The target is a DUF7079 domain-containing protein from Alcaligenaceae.

Target sequence: MTGRPTDRELVIILSEIFLDTETDYAYLVRATRDVDLPYLETALLEWVAPVLWSAYFATAPEWAGYDPDWLWQEAQAKIMQAEDAGACMKRWLVLRRKMLAWLLKETWSEFLAAREAMPPSASAV

Starting binder sequence: MEKFKEFFADFKEVFGKDFTIEEDEEGFEVEFRFIAEDEDGEEYDFDLYLYLEYDDDDLEEKFMQFFSDIDEALEYVDDNNLTFEENV

Predicted complex (target, then binder):
């Protein structure tokens, strides 16, 4: 994939973390190399995880891939929720992000290790 | 378990008097309860409750369900322009 993914593409890419299959960290790193880490973390913890975190504990988790239009629609709702949030919701969203970060701490650590291990494709300095 | 205690302390900091925590020898009892009002003054009573035992096999699932219930309740409040007293 050349260039930076769109937000829709990023949401779909990150949703693979929530499938009942082994996570392909090499793919995730390649697909997101042009997205800075703070943006990636926000997309994971504020756009994708709030939609899909119940699947993390489901007895019949998804293994074939989430419907991309449904997923993007739900992620957009989370983005709009944050943009329109009143004071109470804003405080809750900070706490929600912290809890999801804890839930996903091992996954995020594995991703970071894979990203640091991948050499830059161009001007490595 | 200690991480759940940290989150409950964080919940208490955010929600103040609306969030109560009671620990006993077997676990934690927590409740998030508040009354929200619409523009016409009509009241909506939200009462979210959780009891976690230290030896429960599904502690994480129960915690995450409670978390999800809070998220849904606050989304409803926001979507319907309800208000309730904020803690300082």
């Amino acid at each position: 994939m050349t260039g930076r993914p769109t937000d829709r593409e990023l949401v779909i890419i990150l949703s693979e973390i929530f499938l009942d299959t082994e996570t392909d960290y090499a793919y995730l790193v390649r697909a997101t190399r042009d997205v800075d880490l703070p943006y990636l973390e926000t997309a994971l913890l504020e756009w994708v995880a709030p939609v899909l975190w119940s699947a993390y504990f489901a007895t019949a988790p998804e293994w074939a891939g989430y419907d991309p239009d449904w997923l993007w629609q739900e992620a957009q709702a989370k983005i709009m929720q944050a943009e329109d949030a009143g004071a109470c919701m804003k405080r809750w969203l900070v706490l929600r992000r912290k809890m999801l970060a804890w839930l996903l701490k091992e996954t995020w650590s594995e991703f970071l290790a894979a990203r640091e291990a991948m050499p830059p494709s161009a001007s490595a300095v | 378990m200690e991480k759940f205690k940290e989150f409950f302390a964080d919940f208490k900091e955010v929600f103040g008097k609306d969030f109560t925590i009671e620990e006993d020898e077997e676990g934690f009892e927590v409740e998030f309860r508040f009354i929200a009002e619409d523009e016409d003054g009509e009241e909506y009573d939200f009462d979210l409750y959780l009891y976690l035992e230290y030896d429960d096999d599904d502690l994480e699932e129960k915690f995450m369900q409670f978390f999800s219930d809070i998220d849904e309740a606050l989304e409803y409040v926001d979507d319907n322009n309800l208000t309730f007293e904020e803690n300082v």

All structures and binding outcomes described here were computed, and none was measured.

## Candidate 1

The mutation p.Asp10Arg replaced an aspartate in the binder's first helix that formed a salt bridge with target Lys98. It was expected to hurt binding, so the starting sequence remained the working design. Arg10 sat near target Lys105 and the binder shifted, suggesting that an attraction had been traded for a repulsion.

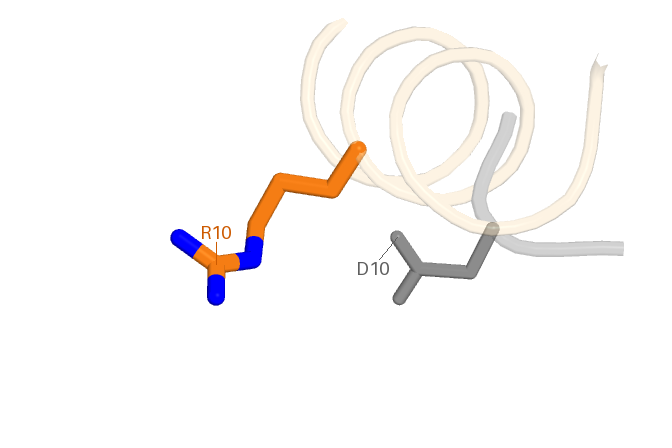
The p.Asp10Arg site, with the old binder laid onto the new pose, the old side chain gray and the new one orange; target residues, elsewhere blue, are too distant to appear. These views use one predicted model apiece and draw its polar contacts as dashes; the discussion ignores those that don't recur across predictions.

## Candidate 2

This candidate combined p.Lys3Tyr, p.Glu60Ala, p.Asp78Glu and p.Phe84Met. The old residues touched target Trp102, Phe57 (faintly), Met89 and Cys88, respectively. Little change in binding was expected, and the set was dropped. Tyr3 and Glu78 gained hydrogen bonds to the target backbone at Lys98 and Gly86, but these may only have replaced bonds to water.

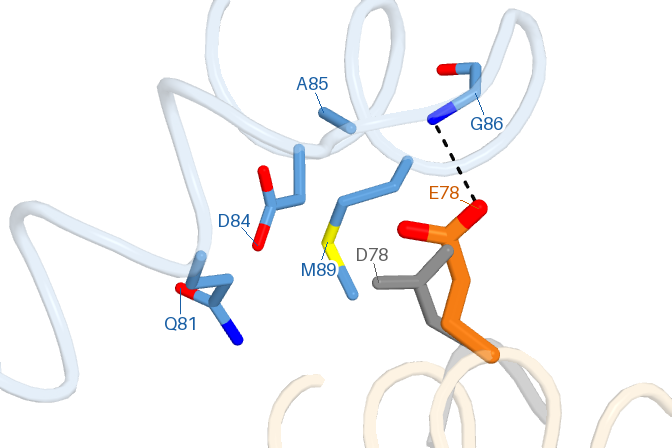
The p.Asp78Glu site with target Gln81, Asp84, Ala85, Gly86 and Met89.

## Candidate 3

In the binder's second helix, p.Ser68Lys lengthened a residue that rested against target Trp53. This was expected to help, and it entered the working design. Lys68 kept that contact, while binder Phe67 now reached target Leu100. Lysine's long hydrocarbon stem may have suited the tryptophan ring better than serine did, and lysine also favors helices more.

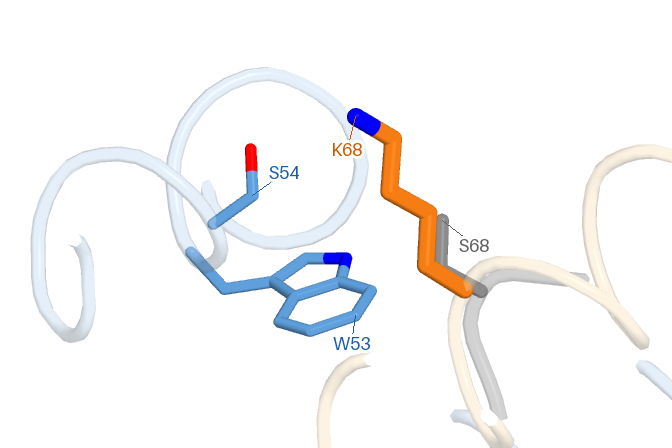
The p.Ser68Lys site with target Trp53 and Ser54.

## Candidate 4

Next came p.Val14Ser, p.Phe84Tyr and p.Asn87Lys. Val14 lay against target Arg91 and Leu95, Phe84 met target Cys88, and Asn87 had no lasting partner. The trio was expected to neither help nor hurt and was not kept. Ser14 only grazed valine's partners and Tyr84 preserved its contact, so close packing at position 14 seemed dispensable.

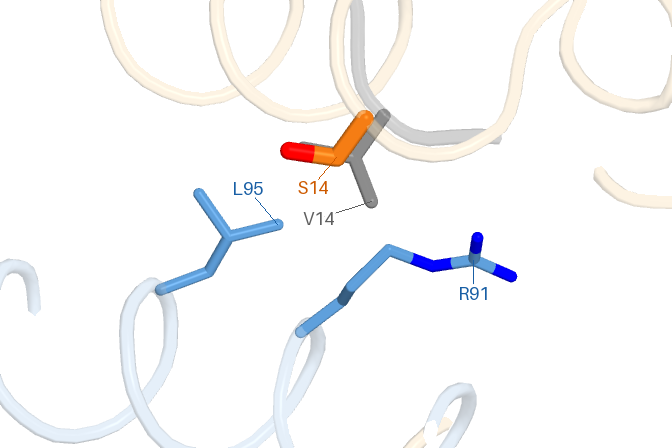
The p.Val14Ser site with target Arg91 and Leu95.

## Candidate 5

Here p.Asp71Gln accompanied p.Leu74Phe, p.Asp79Glu and p.Phe84Tyr. Asp71 had a salt bridge to target Arg96 and a hydrogen bond to target Trp92, which Leu74 also touched. Phe84 met target Cys88, while Asp79 made no stable contact.

Predicted binding stayed about level, and the working design stood. Gln71 hydrogen-bonded to the target's Trp53 and Pro50 backbone, and Phe74 added target Met89, perhaps offsetting the lost salt bridge.

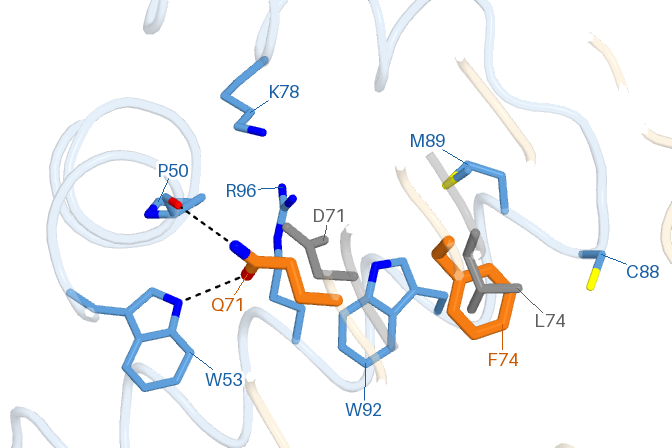
The p.Asp71Gln and p.Leu74Phe sites with target residues including Pro50, Trp53, Met89, Trp92 and Arg96.

## Candidate 6

The mutations p.Asp10Asn, p.Phe15Trp and p.Leu74Asp altered the partners of target Lys98, Cys88 and Trp92, respectively. Together they were expected to hurt greatly and were discarded. The binder could not be placed reliably, leaving no new contacts to interpret. Losing a salt bridge, crowding position 15 or burying a charge against tryptophan could each have contributed.

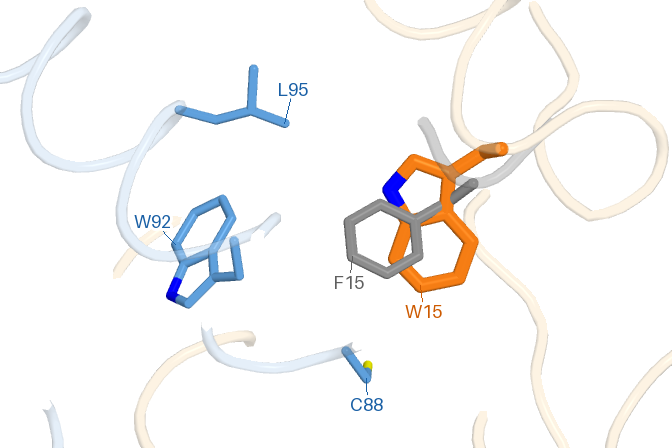
The p.Phe15Trp site, laid onto the earlier design's pose, with target Cys88, Trp92 and Leu95.

## Candidate 7

On its own, p.Gln65Arg changed a second-helix residue with no persistent target contact. It was expected to make little difference and was left out. Arg65 found no steady partner either, which probably explained the result.

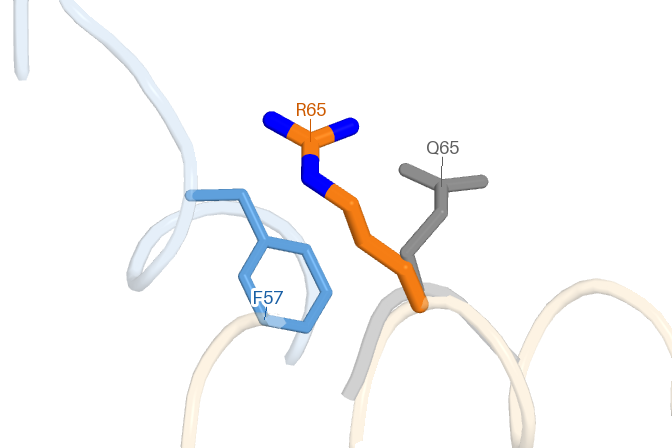
The p.Gln65Arg site with target Phe57.

## Candidate 8

Three aromatic residues were replaced through p.Phe7Arg, p.Phe11Arg and p.Phe67Leu. All had touched target Trp92. Phe7 also met target Met99, Phe11 met target Leu95, and Phe67 nestled among target Trp53, Arg96, Met99 and Leu100.

The combination was expected to hurt severely and was rejected. No trustworthy binding arrangement emerged, plausibly because two charges and a smaller side chain were poor matches for this largely hydrophobic surface.

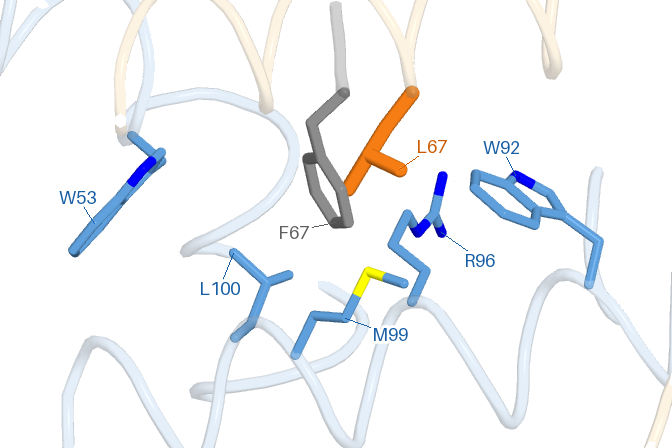
The p.Phe67Leu site with target Trp53, Trp92, Arg96, Met99 and Leu100.

## Candidate 9

This set comprised p.Phe7Met, p.Phe15Leu, p.Glu75Met and p.Phe84Arg. Phe7 had contacted target Trp92 and Met99, Phe15 and Phe84 shared target Cys88, and Glu75 brushed target Gln81 and Met89.

With no real change expected, the working design stayed. The binder shifted: Met7 met target Met99 and Trp102, Leu15 met target Trp92, Met75 packed more closely, and Arg84 lost contact. Positions 7 and 15 apparently tolerated some nonaromatic, hydrophobic replacements.

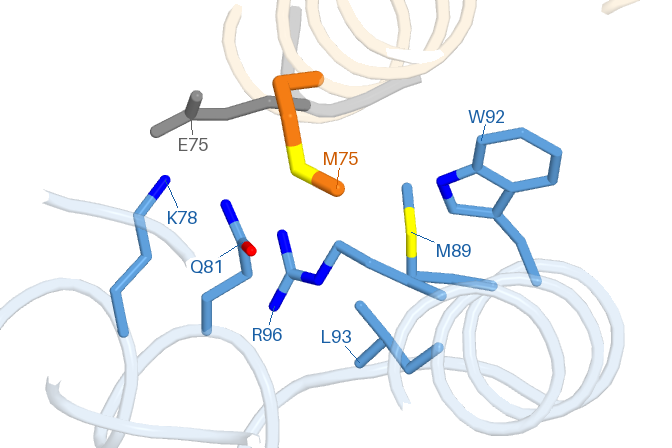
The p.Glu75Met site with target residues including Lys78, Gln81 and Met89.

## Candidate 10

The mutations were p.Phe7Tyr, p.Phe67Lys, p.Lys68Arg and p.Asp78Glu. Both phenylalanines lay on the patch around target Trp92 and Met99, Lys68 touched target Trp53, and Asp78 engaged target Gly86 and Met89. The set was expected to hurt badly and went no further. No dependable complex was modelled. Placing lysine in Phe67's hydrophobic niche was a likely cause, though it was not tested alone.

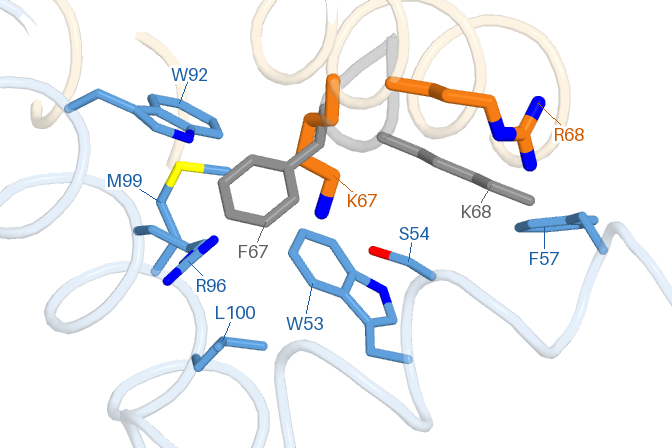
The p.Phe67Lys and p.Lys68Arg sites with target residues including Trp53, Trp92, Arg96 and Met99.

## Candidate 11

This candidate carried p.Phe11Ile, p.Val14Ala, p.Lys68His and p.Ile70Val. On the target, the first two positions covered Arg91, Trp92 and Leu95, while the others touched Trp53 and Trp92, respectively. Neither help nor harm was expected, and none was retained. Ile11 and Val70 kept their partners, Ala14 held only target Arg91, and His68 skimmed target Ser54. Binder Phe7 gained target Lys98 and Trp102, possibly compensating for lost packing.

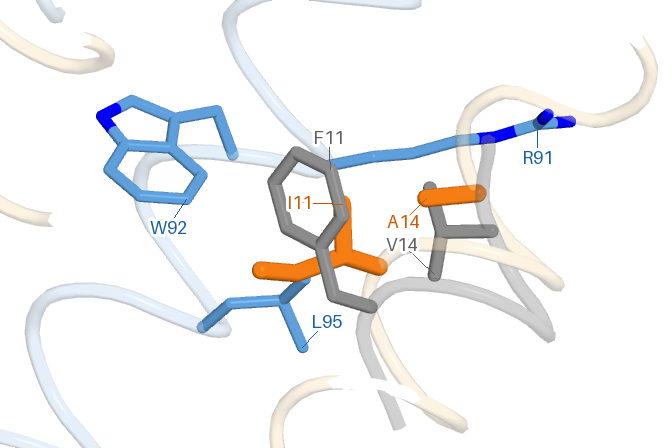
The p.Phe11Ile and p.Val14Ala sites with target Arg91, Trp92 and Leu95.

## Candidate 12

Here p.Phe7Asn, p.Phe15Gln and p.Phe63Gln came with p.Glu75Leu. The phenylalanines collectively covered target Cys88, Trp92 and Met99, while Glu75 lightly touched target Gln81 and Met89. Expected to hurt substantially, the candidate was set aside. Its position on the target was uncertain, but the polar amides probably could not replace the rings' hydrophobic packing.

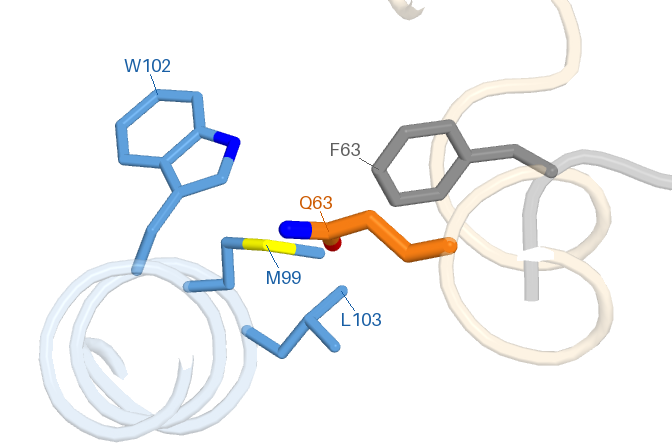
The p.Phe63Gln site with target Met99, Trp102 and Leu103.

## Candidate 13

The mutation p.Lys3Glu joined p.Phe11Ile and p.Gln65Arg. Lys3 had touched target Trp102, Phe11 lay on target Trp92 and Leu95, and Gln65 lacked a steady partner. This combination was expected to help, and all three joined Lys68 in the working design.

Glu3 kept its contact, Ile11 retained only target Leu95, and Arg65 now lay against target Phe57. Binder Phe7 exchanged target Trp92 for Leu95, Lys98 and Trp102. Since Ile11 and Arg65 had each appeared in neutral candidates, the gain may have come from Glu3 or from the combination.

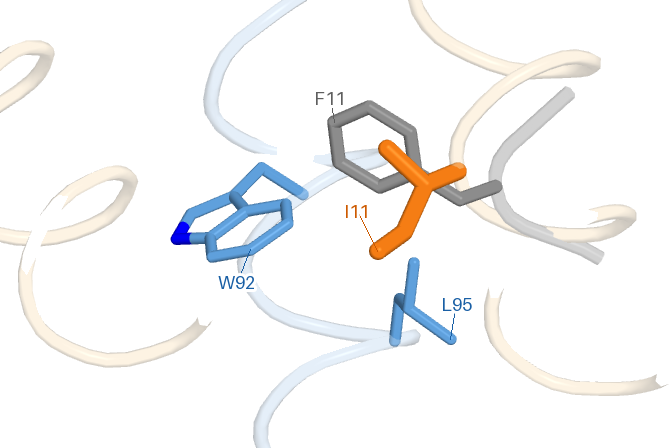
The p.Phe11Ile site with target Trp92 and Leu95.

## Candidate 14

Next were p.Phe4Met, p.Phe15Asn and p.Leu74Asn. In the working design, Phe4 touched target Trp102, Phe15 spanned target Cys88 and Trp92, and Leu74 also met Trp92. These mutations were expected to hurt considerably and were abandoned. The binder moved, and although Met4 kept its partner, Asn15 disengaged and Asn74 merely brushed target Gln81 and Met89. Stripping hydrophobic cover from target Trp92 was a plausible cause.

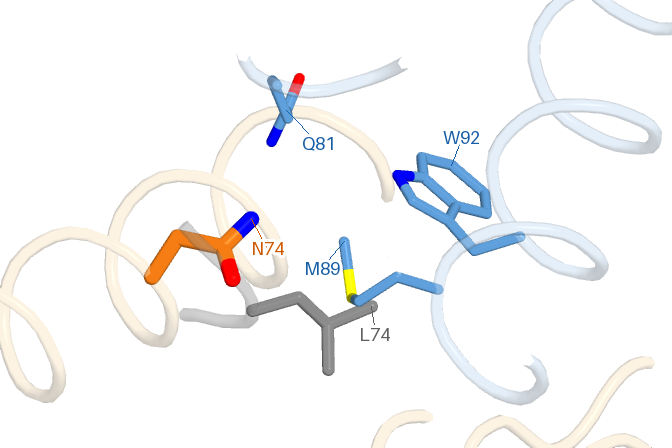
The p.Leu74Asn site with target Gln81, Met89 and Trp92.

## Candidate 15

This candidate grouped p.Phe7Ile, p.Glu13Gln and p.Glu75Arg. Phe7 contacted target Leu95, Lys98, Met99 and Trp102, the Glu13 backbone hydrogen-bonded to target Arg91, and Glu75 now formed a salt bridge with target Lys78.

The group was expected to hurt and was not adopted. Gln13 preserved the backbone bond, but Ile7 scarcely reached target Met99 and Arg75 faced the positive Lys78. Lost packing and repulsion may both have mattered.

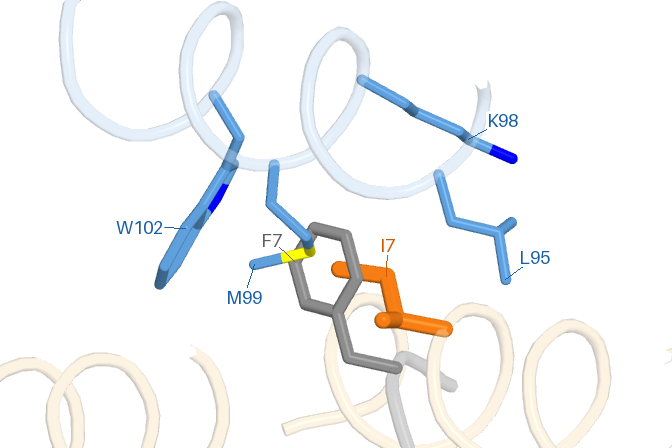
The p.Phe7Ile site with target Leu95, Lys98, Met99 and Trp102.

## Candidate 16

Here p.Phe15Tyr came with p.Met64Ile, p.Leu74Phe and p.Asp78Tyr. Phe15 touched target Cys88 and shared target Trp92 with Leu74. Met64 lay among target Trp53, Phe57, Met99 and Leu103, while Asp78 no longer had a stable contact. The set was expected to help and passed into the working design.

Tyr15 hydrogen-bonded to the target backbone at Cys88 and Trp92 and added packing against Leu95. Ile64 met target Phe57, Ala58 and Leu103, Phe74 bridged target Met89 and Trp92, and Tyr78 covered target Gln81, Ala85 and Met89. Broader aromatic coverage and the new hydrogen bonds probably contributed, although no mutation was isolated.

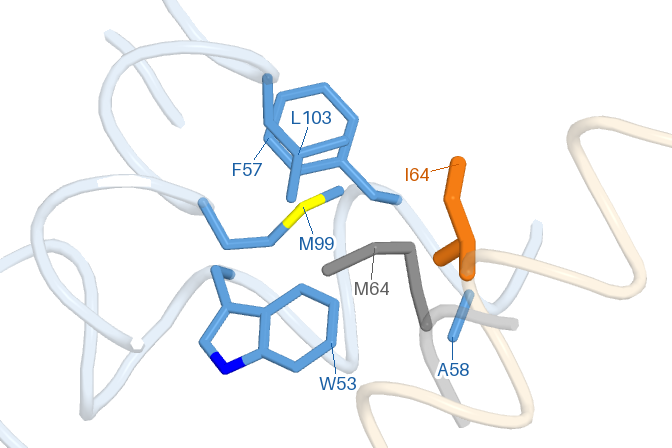
The p.Met64Ile site with target Trp53, Phe57, Ala58, Met99 and Leu103.

## What the predictions favored

Candidate 16 was the best overall, with a confidently modelled interface and far better predicted binding than the start. It carried p.Lys3Glu, p.Phe11Ile, p.Phe15Tyr, p.Met64Ile, p.Gln65Arg, p.Ser68Lys, p.Leu74Phe and p.Asp78Tyr.

Final binder sequence: MEEFKEFFADIKEVYGKDFTIEEDEEGFEVEFRFIAEDEDGEEYDFDLYLYLEYDDDDLEEKFIRFFKDIDEAFEYVYDNNLTFEENV

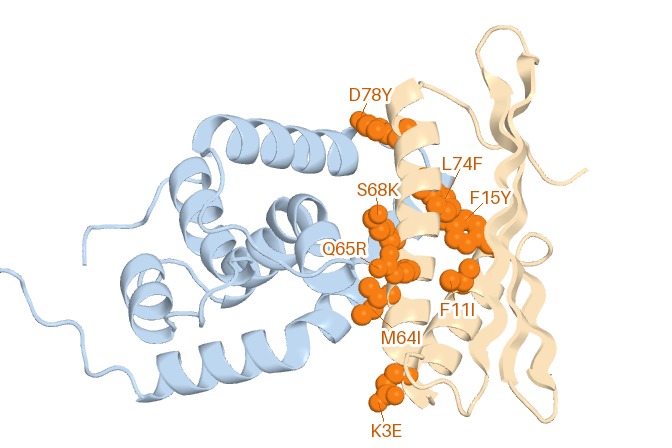
The whole final complex, with the target pale blue, the binder pale orange and side chains that differ from the start as orange spheres.

The predictions favored two binder helices presenting hydrophobic side chains to the target's helical face around Trp53, Trp92, Met99 and Trp102. On the binder, Phe67 sat at the center, supported by Phe7, Phe63, Ile64 and Ile70. Aromatic rings at 15, 74 and 78 extended the interface toward target Cys88 and Met89, with Tyr15 also supplying hydrogen bonds. Around this core, the predictions favored lysine over serine at binder position 68, and acidic residues at 10 and 75 opposite target Lys98 and Lys78. Binder Asp71 paired with target Arg96, though glutamine was tolerated, and positions 11, 14 and 84 also allowed some variation.

The changes to avoid, inferred mostly from combined mutations, were arginine at binder positions 10 and 75, near target lysines, and charged or amide side chains at the hydrophobic positions 7, 15, 63, 67 and 74.